The starting design is a 63-residue minibinder of three helices, set against an archaeal protein of the DUF2098 family. All structures and effects on binding described here are computed predictions, not laboratory measurements.

Target sequence: MKVGDYAKYKNTGTIGKILDIKVEDDVTWALLDTYNLYYDITALEEAEPGEYRVVADKEKGLEEQLEELEKMKQTLEEVEKAISRITPSGT

Starting design: SSLRRRARRLIRQIGALAAELFRYFGMPEMEREAREIAQNPPSVSDALRFFDMAIEILKRRLQ

Structure prediction before any mutation:
Amino acid sequence: MKVGDYAKYKNTGTIGKILDIKVEDDVTWALLDTYNLYYDITALEEAEPGEYRVVADKEKGLEEQLEELEKMKQTLEEVEKAISRITPSGT
Amino acid sequence: SSLRRRARRLIRQIGALAAELFRYFGMPEMEREAREIAQNPPSVSDALRFFDMAIEILKRRLQ
């Protein structure tokens, strides 16, 4: 994937044109023009230019999207606990 | 450290998905906050407080 390609965010179906690619925190991020958000490239799939669309009627997928949000939040909680074990300042 | 980098990655990923969900439900103030968190990750504790509240709100909208 490169700037100018079209990509689809797998969680929501948002399709956008890639405006920028950068590496931060050991992840490659792509900025999509749709909402001007950076997405992890591993959460994107290639899209055809004719498929360009904004998130629409994906109500059937909303529970799955929320489940994914909850899973990622749970993982973040586990990372926070790991950080606390290494630096147990108690504050 | 690698754990803090992993935490920032997660905060950005969670924030992006949350922002799209709040946009879908027409909640522009919550969308804006989620977007800001994704674009400029705060501390892990602050991010978790917001994400706990965000998930609670989104669960109610799905009912």

Binder helices 1 and 3 lie along a target helix, covering its Leu66, Leu69, Met72 and Leu76. Helix 1 also reaches the target's strands and loops, where binder Glu20 hydrogen-bonds to target Thr12, Thr14 and Tyr39. Helix 2 makes contact through binder Arg35. Each trial mutates the binder, starting from the running best, and only improvements are carried forward.

## Trial 1: R4L

R4L scores about level with the starting design. Binder Arg4, near the start of helix 1, rests against target Ile83, which the shorter leucine only grazes. A more hydrophobic side chain seems to offer little when it hardly reaches its partner.

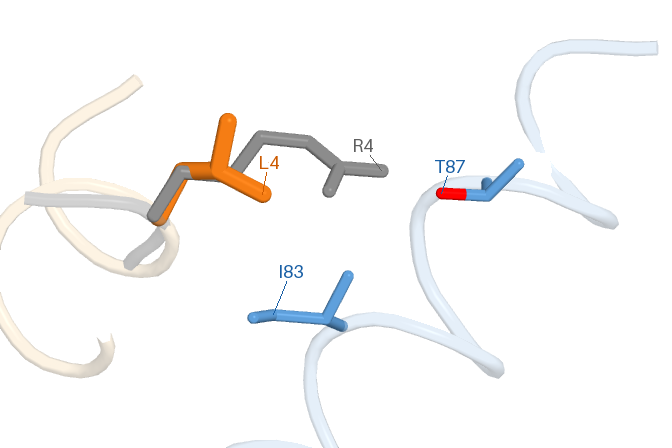
R4L beside target Ile83 and Thr87, with the old side chain in gray, the new one in orange and target residues in blue. The close-ups each come from a single predicted structure, whose polar contacts are dashed; some don't hold up in repeat predictions, and the text doesn't count them.

## Trial 2: L48I

L48I is computed to be neutral. In binder helix 3, isoleucine keeps leucine's packing against target Leu76, Glu77 and Glu80 but lets go of Lys73. The site appears to accept either branching pattern.

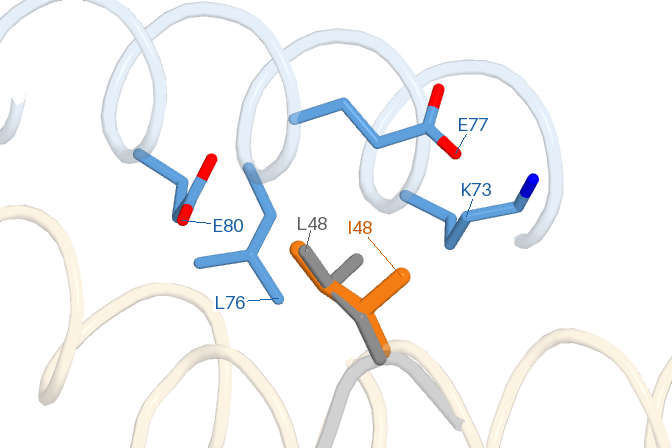
L48I with target Lys73, Leu76, Glu77 and Glu80.

## Trial 3: D52S and L62M

Together, D52S and L62M match the running best in silico. In helix 3, binder Ser52 replaces a salt bridge to target Lys73 with a hydrogen bond and removes a negative charge near target Glu77, effects that may cancel. Binder Met62 stays on target Leu62 and exchanges target Glu63 for Leu66.

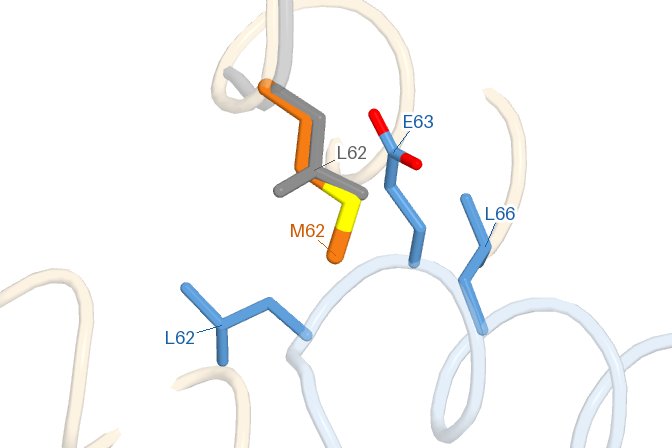
The binder's L62M with target Leu62, Glu63 and Leu66.

## Trial 4: L3P and L62Y

Predicted binding hardly changes with L3P and L62Y. Binder position 3 moves from target Ala82 and Ile83 to Ile86, while binder Tyr62 adds target Leu66 to the earlier contacts. Both positions lie near chain ends, which may explain their tolerance.

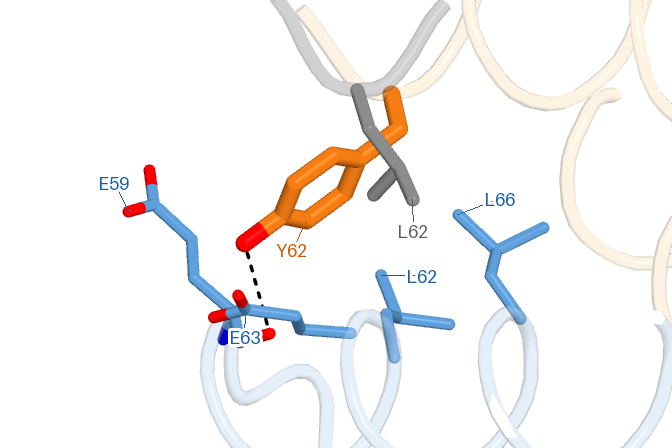
The binder's L62Y with target Glu59, Leu62, Glu63 and Leu66.

## Trial 5: L10Q, L21R and R35Q

The combination of L10Q, L21R and R35Q scores far below the running best. Beforehand, binder Leu10 lies on target Thr75 and Leu76, binder Leu21 on target Gln65, and binder Arg35 bonds to the target backbone at Tyr35 and Asn36. The variant cannot be placed reliably, so its contacts are unknown and no single mutation can be blamed.

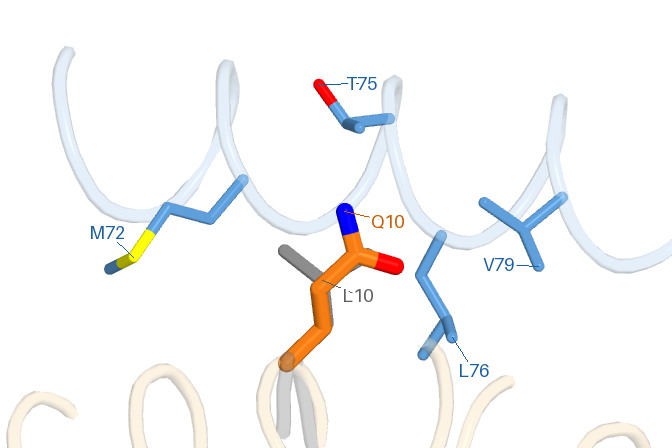
L10Q, with the variant overlaid on the earlier pose, near target Met72, Thr75, Leu76 and Val79.

## Trial 6: L21R

With L21R alone, the design is expected to be a weaker binder. Binder Arg21 keeps the packing on target Gln65, adds a hydrogen bond to it and reaches target Leu62. However, binder Ile14 and Ala18 both leave target Leu69, suggesting that the long, charged side chain disturbs nearby hydrophobic packing.

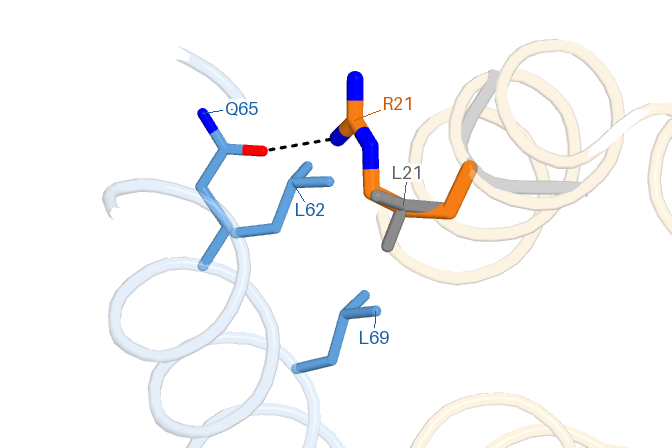
L21R, with the old binder overlaid on the new pose, near target Leu62, Gln65 and Leu69.

## Trial 7: V44K

V44K makes no clear difference in silico. Binder Val44, in helix 3, touches target Leu76 and Glu80, while lysine touches only Glu80. No salt bridge forms, a reminder that neighboring opposite charges need not pair.

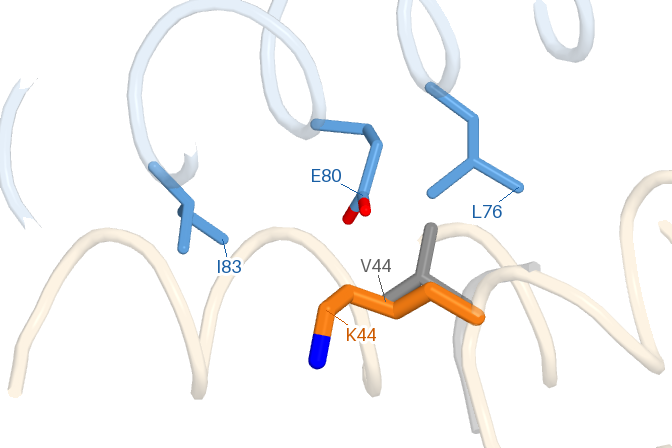
V44K with target Leu76, Glu80 and Ile83.

## Trial 8: R12M, R35W and I55M

R12M, R35W and I55M together score on a par with the running best. Binder Met12 gives up arginine's salt bridge to target Glu24 and its packing on Trp29. Binder Trp35 loses the backbone hydrogen bonds but keeps target Leu37, and binder Met55 adds target Leu66. Gains may be masking losses.

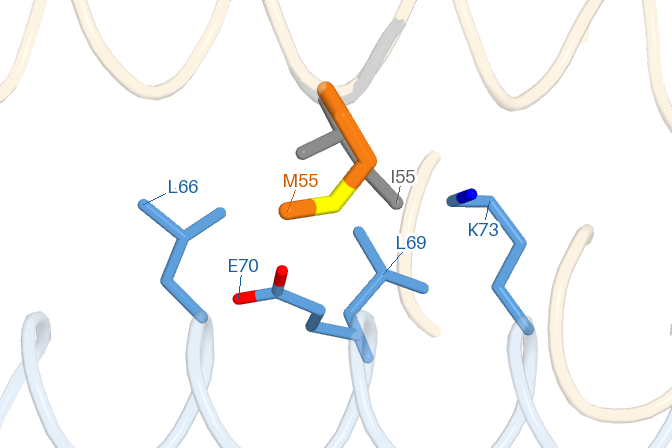
I55M, with the old binder overlaid on the new pose, near target Leu66, Leu69, Glu70 and Lys73.

## Trial 9: A7E

A7E is computed to be neutral, so the starting design remains the running best. Binder Ala7 scarcely reaches target Leu76, Val79 and Ile83, whereas glutamate packs against them. Its charge sits close to target Glu80, which may offset the better fit.

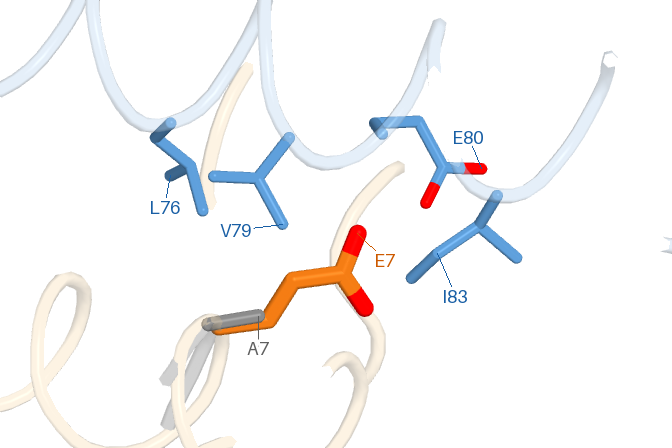
A7E with target Leu76, Val79, Glu80 and Ile83.

## Trial 10: I14Q

I14Q outperforms the starting design in silico and is carried forward. Midway along helix 1, binder Ile14 packs against target Leu69, Met72, Lys73 and Leu76. Glutamine retains the packing on Leu69 and Met72 and hydrogen-bonds to the target backbone at Met72 and Lys73. Burying a polar group is usually costly, but these bonds probably repay that cost.

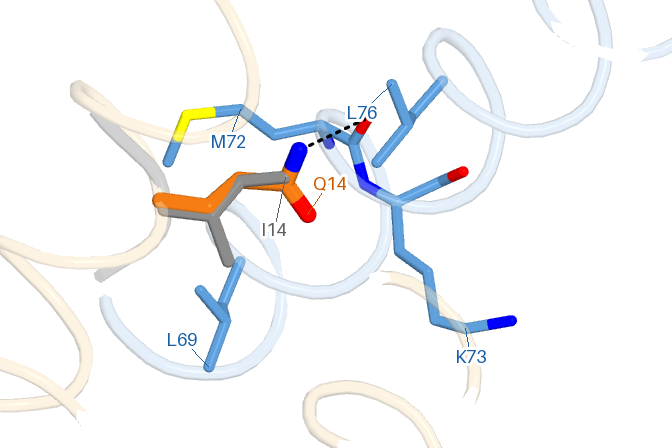
I14Q with target Leu69, Met72, Lys73 and Leu76.

## Trial 11: L17V

L17V is computed to be unfavorable. Binder Leu17 lies on target Glu68, Leu69 and Met72; valine drops Glu68 and picks up target Tyr9 and Thr12. Binder Arg5 and Arg9 also lose contact with target Asp25. The shorter side chain, less suited to a helix, may change how helix 1 sits.

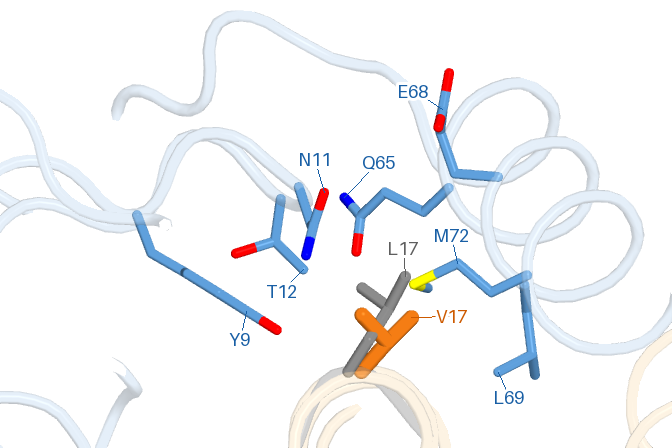
L17V with target Tyr9, Thr12, Glu68, Leu69 and Met72 among its neighbors.

## Trial 12: A16I, Y24H and K59R

Combining A16I, Y24H and K59R leaves predicted binding about the same. Binder Ile16 extends beyond target Tyr39 to Tyr9 and Leu37, binder His24 adds target Lys58, and binder Arg59 preserves the salt bridge to target Glu70. Losses elsewhere, at target Asp25 and Trp29, may balance the added packing.

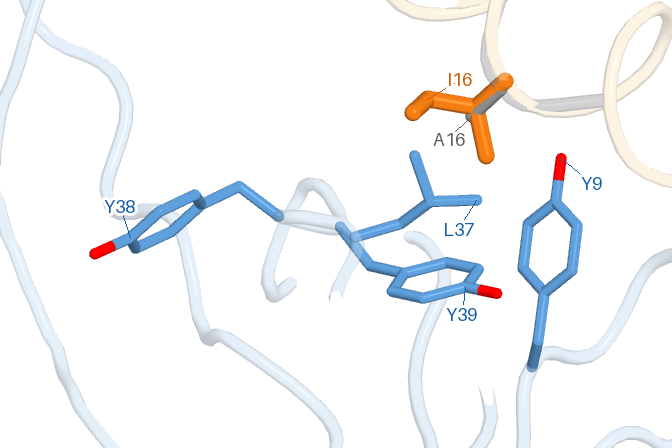
A16I with target Tyr9, Leu37, Tyr38 and Tyr39.

## Trial 13: Q13M and A47Y

The pair Q13M and A47Y underperforms in silico. Binder Met13 packs against target Trp29, Asp40 and Met72 but loses glutamine's hydrogen bond to Asp40. Binder Tyr47 presses on target Leu76, which alanine only brushed. Either the lost bond or the added bulk could be responsible.

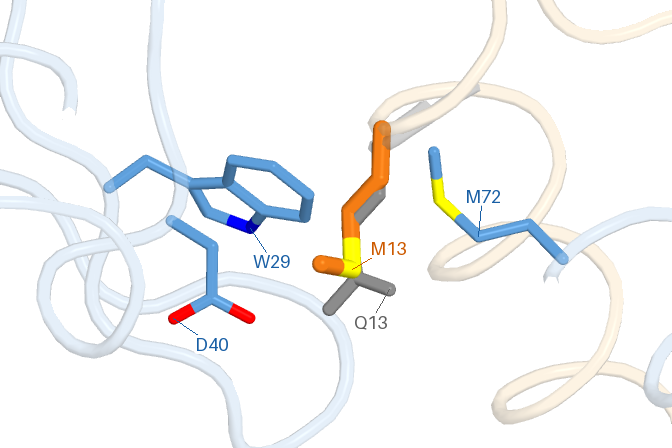
Q13M with target Trp29, Asp40 and Met72.

## Trial 14: R5K, L21T and R35P

R5K, L21T and R35P yield a design expected to be a weaker binder. Binder Lys5 keeps the salt bridge to target Asp26 but leaves Asp25, and binder Thr21 still meets target Gln65. Binder Pro35 touches target Leu37 without arginine's hydrogen bonds. Proline may also distort helix 2, though its effect is not isolated.

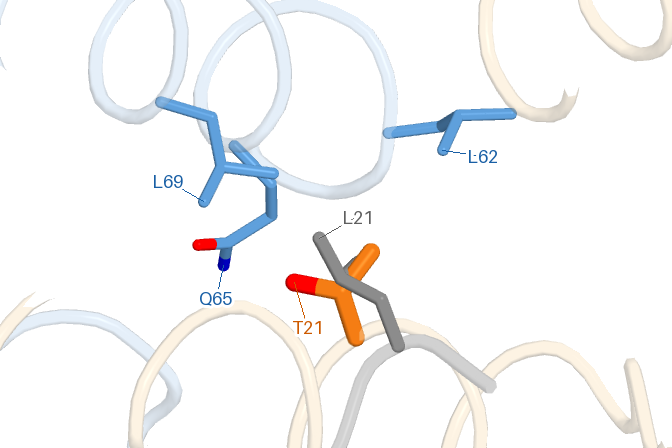
L21T with target Leu62, Gln65 and Leu69.

## Trial 15: A16I, R23H and D52S

With A16I, R23H and D52S, the design scores above the running best and replaces it. Binder Ile16 again spreads from target Tyr39 onto Tyr9 and Leu37, a patch suited to a hydrophobic side chain. Binder His23 stays on target Tyr35, and binder Ser52 hydrogen-bonds to target Lys73 without aspartate's charge near Glu77. Meanwhile, binder Arg9 shifts from target Asp25 to Asp40 and Thr42. Both A16I and D52S have appeared in neutral combinations, so the credit belongs to the set.

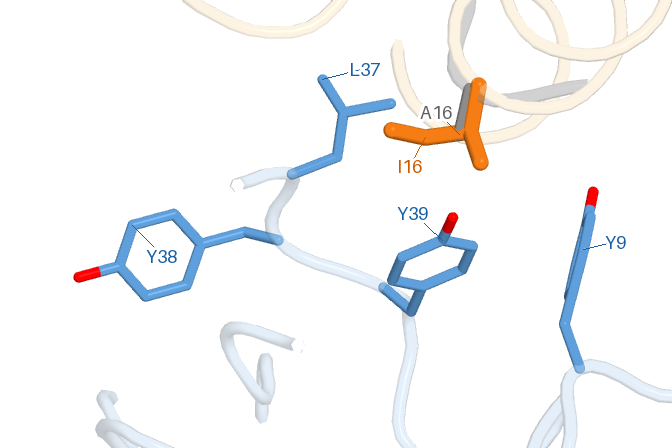
A16I beside target Tyr9, Leu37, Tyr38 and Tyr39.

## Trial 16: R35V

R35V is computed to be strongly unfavorable. Binder Arg35 bonds to the backbone of target Tyr35 and lies against Leu37, while valine makes no lasting contact. Reach may matter more than charge, since the large Trp35 keeps Leu37 in trial 8's neutral combination. Touching Leu37 is no guarantee, however, as the Pro35 variant shows.

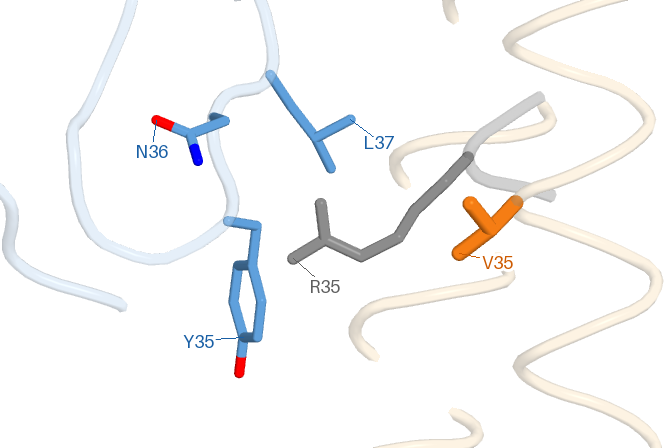
The binder's R35V with target Tyr35, Asn36 and Leu37.

## Trial 17: R12S

R12S scores far below the running best. Binder Ser12 still touches target Trp29 but loses the salt bridge to Glu24, and binder Arg9, Gln13 and Leu17 each lose a contact too. The bridge alone does not explain this, because Met12 also lacks it in neutral trial 8. The cost may depend on side-chain length or the surrounding mutations.

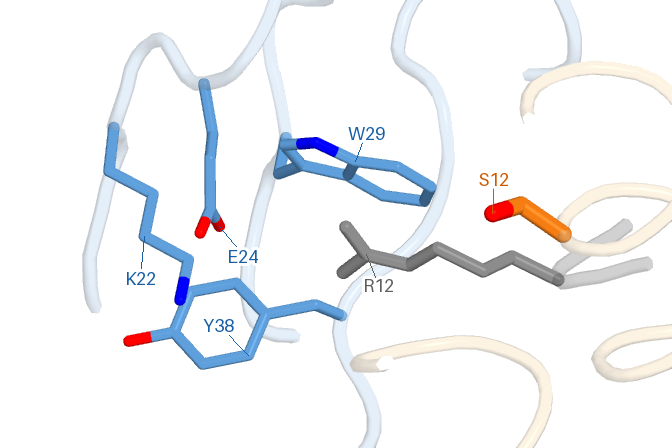
R12S with target Lys22, Glu24, Trp29 and Tyr38.

## Trial 18: R4M and V44P

R4M with V44P is expected to give a stronger binder, and both are kept. Binder Met4 rests on target Ile83 as arginine did, binder Pro44 retains target Glu80 but not Leu76, and binder Leu10 gains target Val79. These small shifts do not clearly explain the gain. Proline often suits the start of a helix, as here in helix 3, but neither mutation is tested alone.

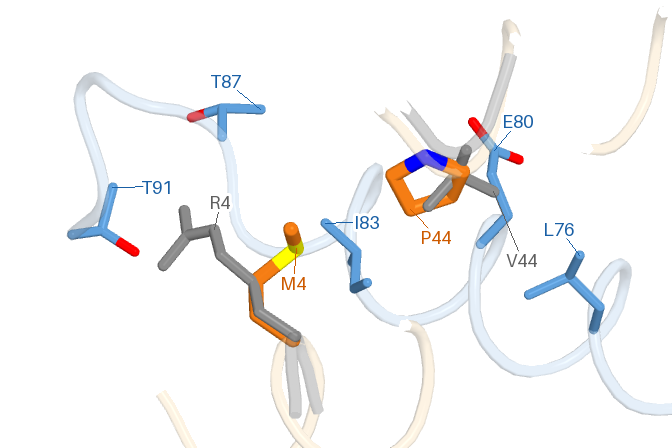
V44P and R4M with target Leu76, Glu80, Ile83, Thr87 and Thr91.

## The overall best

The design from trial 18 is the overall best, carrying R4M, I14Q, A16I, R23H, V44P and D52S. It scores far above the start, and its interface is predicted with confidence.

Final design: SSLMRRARRLIRQQGILAAELFHYFGMPEMEREAREIAQNPPSPSDALRFFSMAIEILKRRLQ

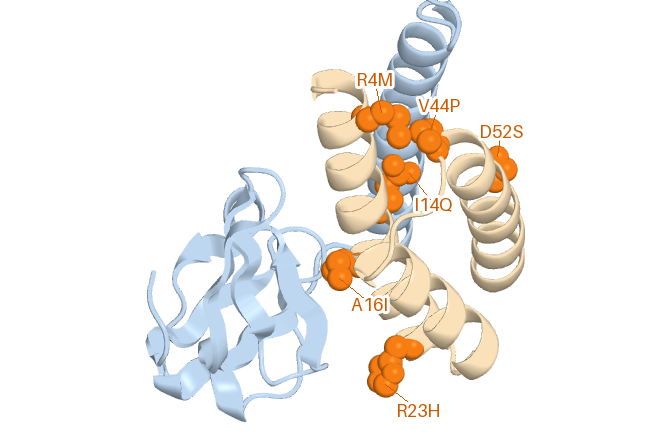
The final complex, with the target in pale blue, the binder in pale orange and side chains that differ from the start as orange spheres.

## What this target wants

Along the target helix, the predictions favor a hydrophobic binder face built from Leu10, Leu17, Leu21, Leu48 and Ile55, with Gln14 bonding to the target backbone. I14Q is the only improvement traced to a single mutation.

Against the target's strands and loops, they favor long side chains at binder positions 12 and 35, where arginine serves well. The best design also keeps polar partners there in binder Arg9, Gln13 and Glu20, although positions 9 and 20 are never varied. The binder's hydrophobic Ile16, His23 and small polar Ser52 are favored as a group, as are Met4 and Pro44.

The predictions argue against serine at binder position 12, valine at 17 or 35, and arginine at 21. Methionine at 13 with tyrosine at 47 is also disfavored, so added packing alone is a poor guide to predicted binding.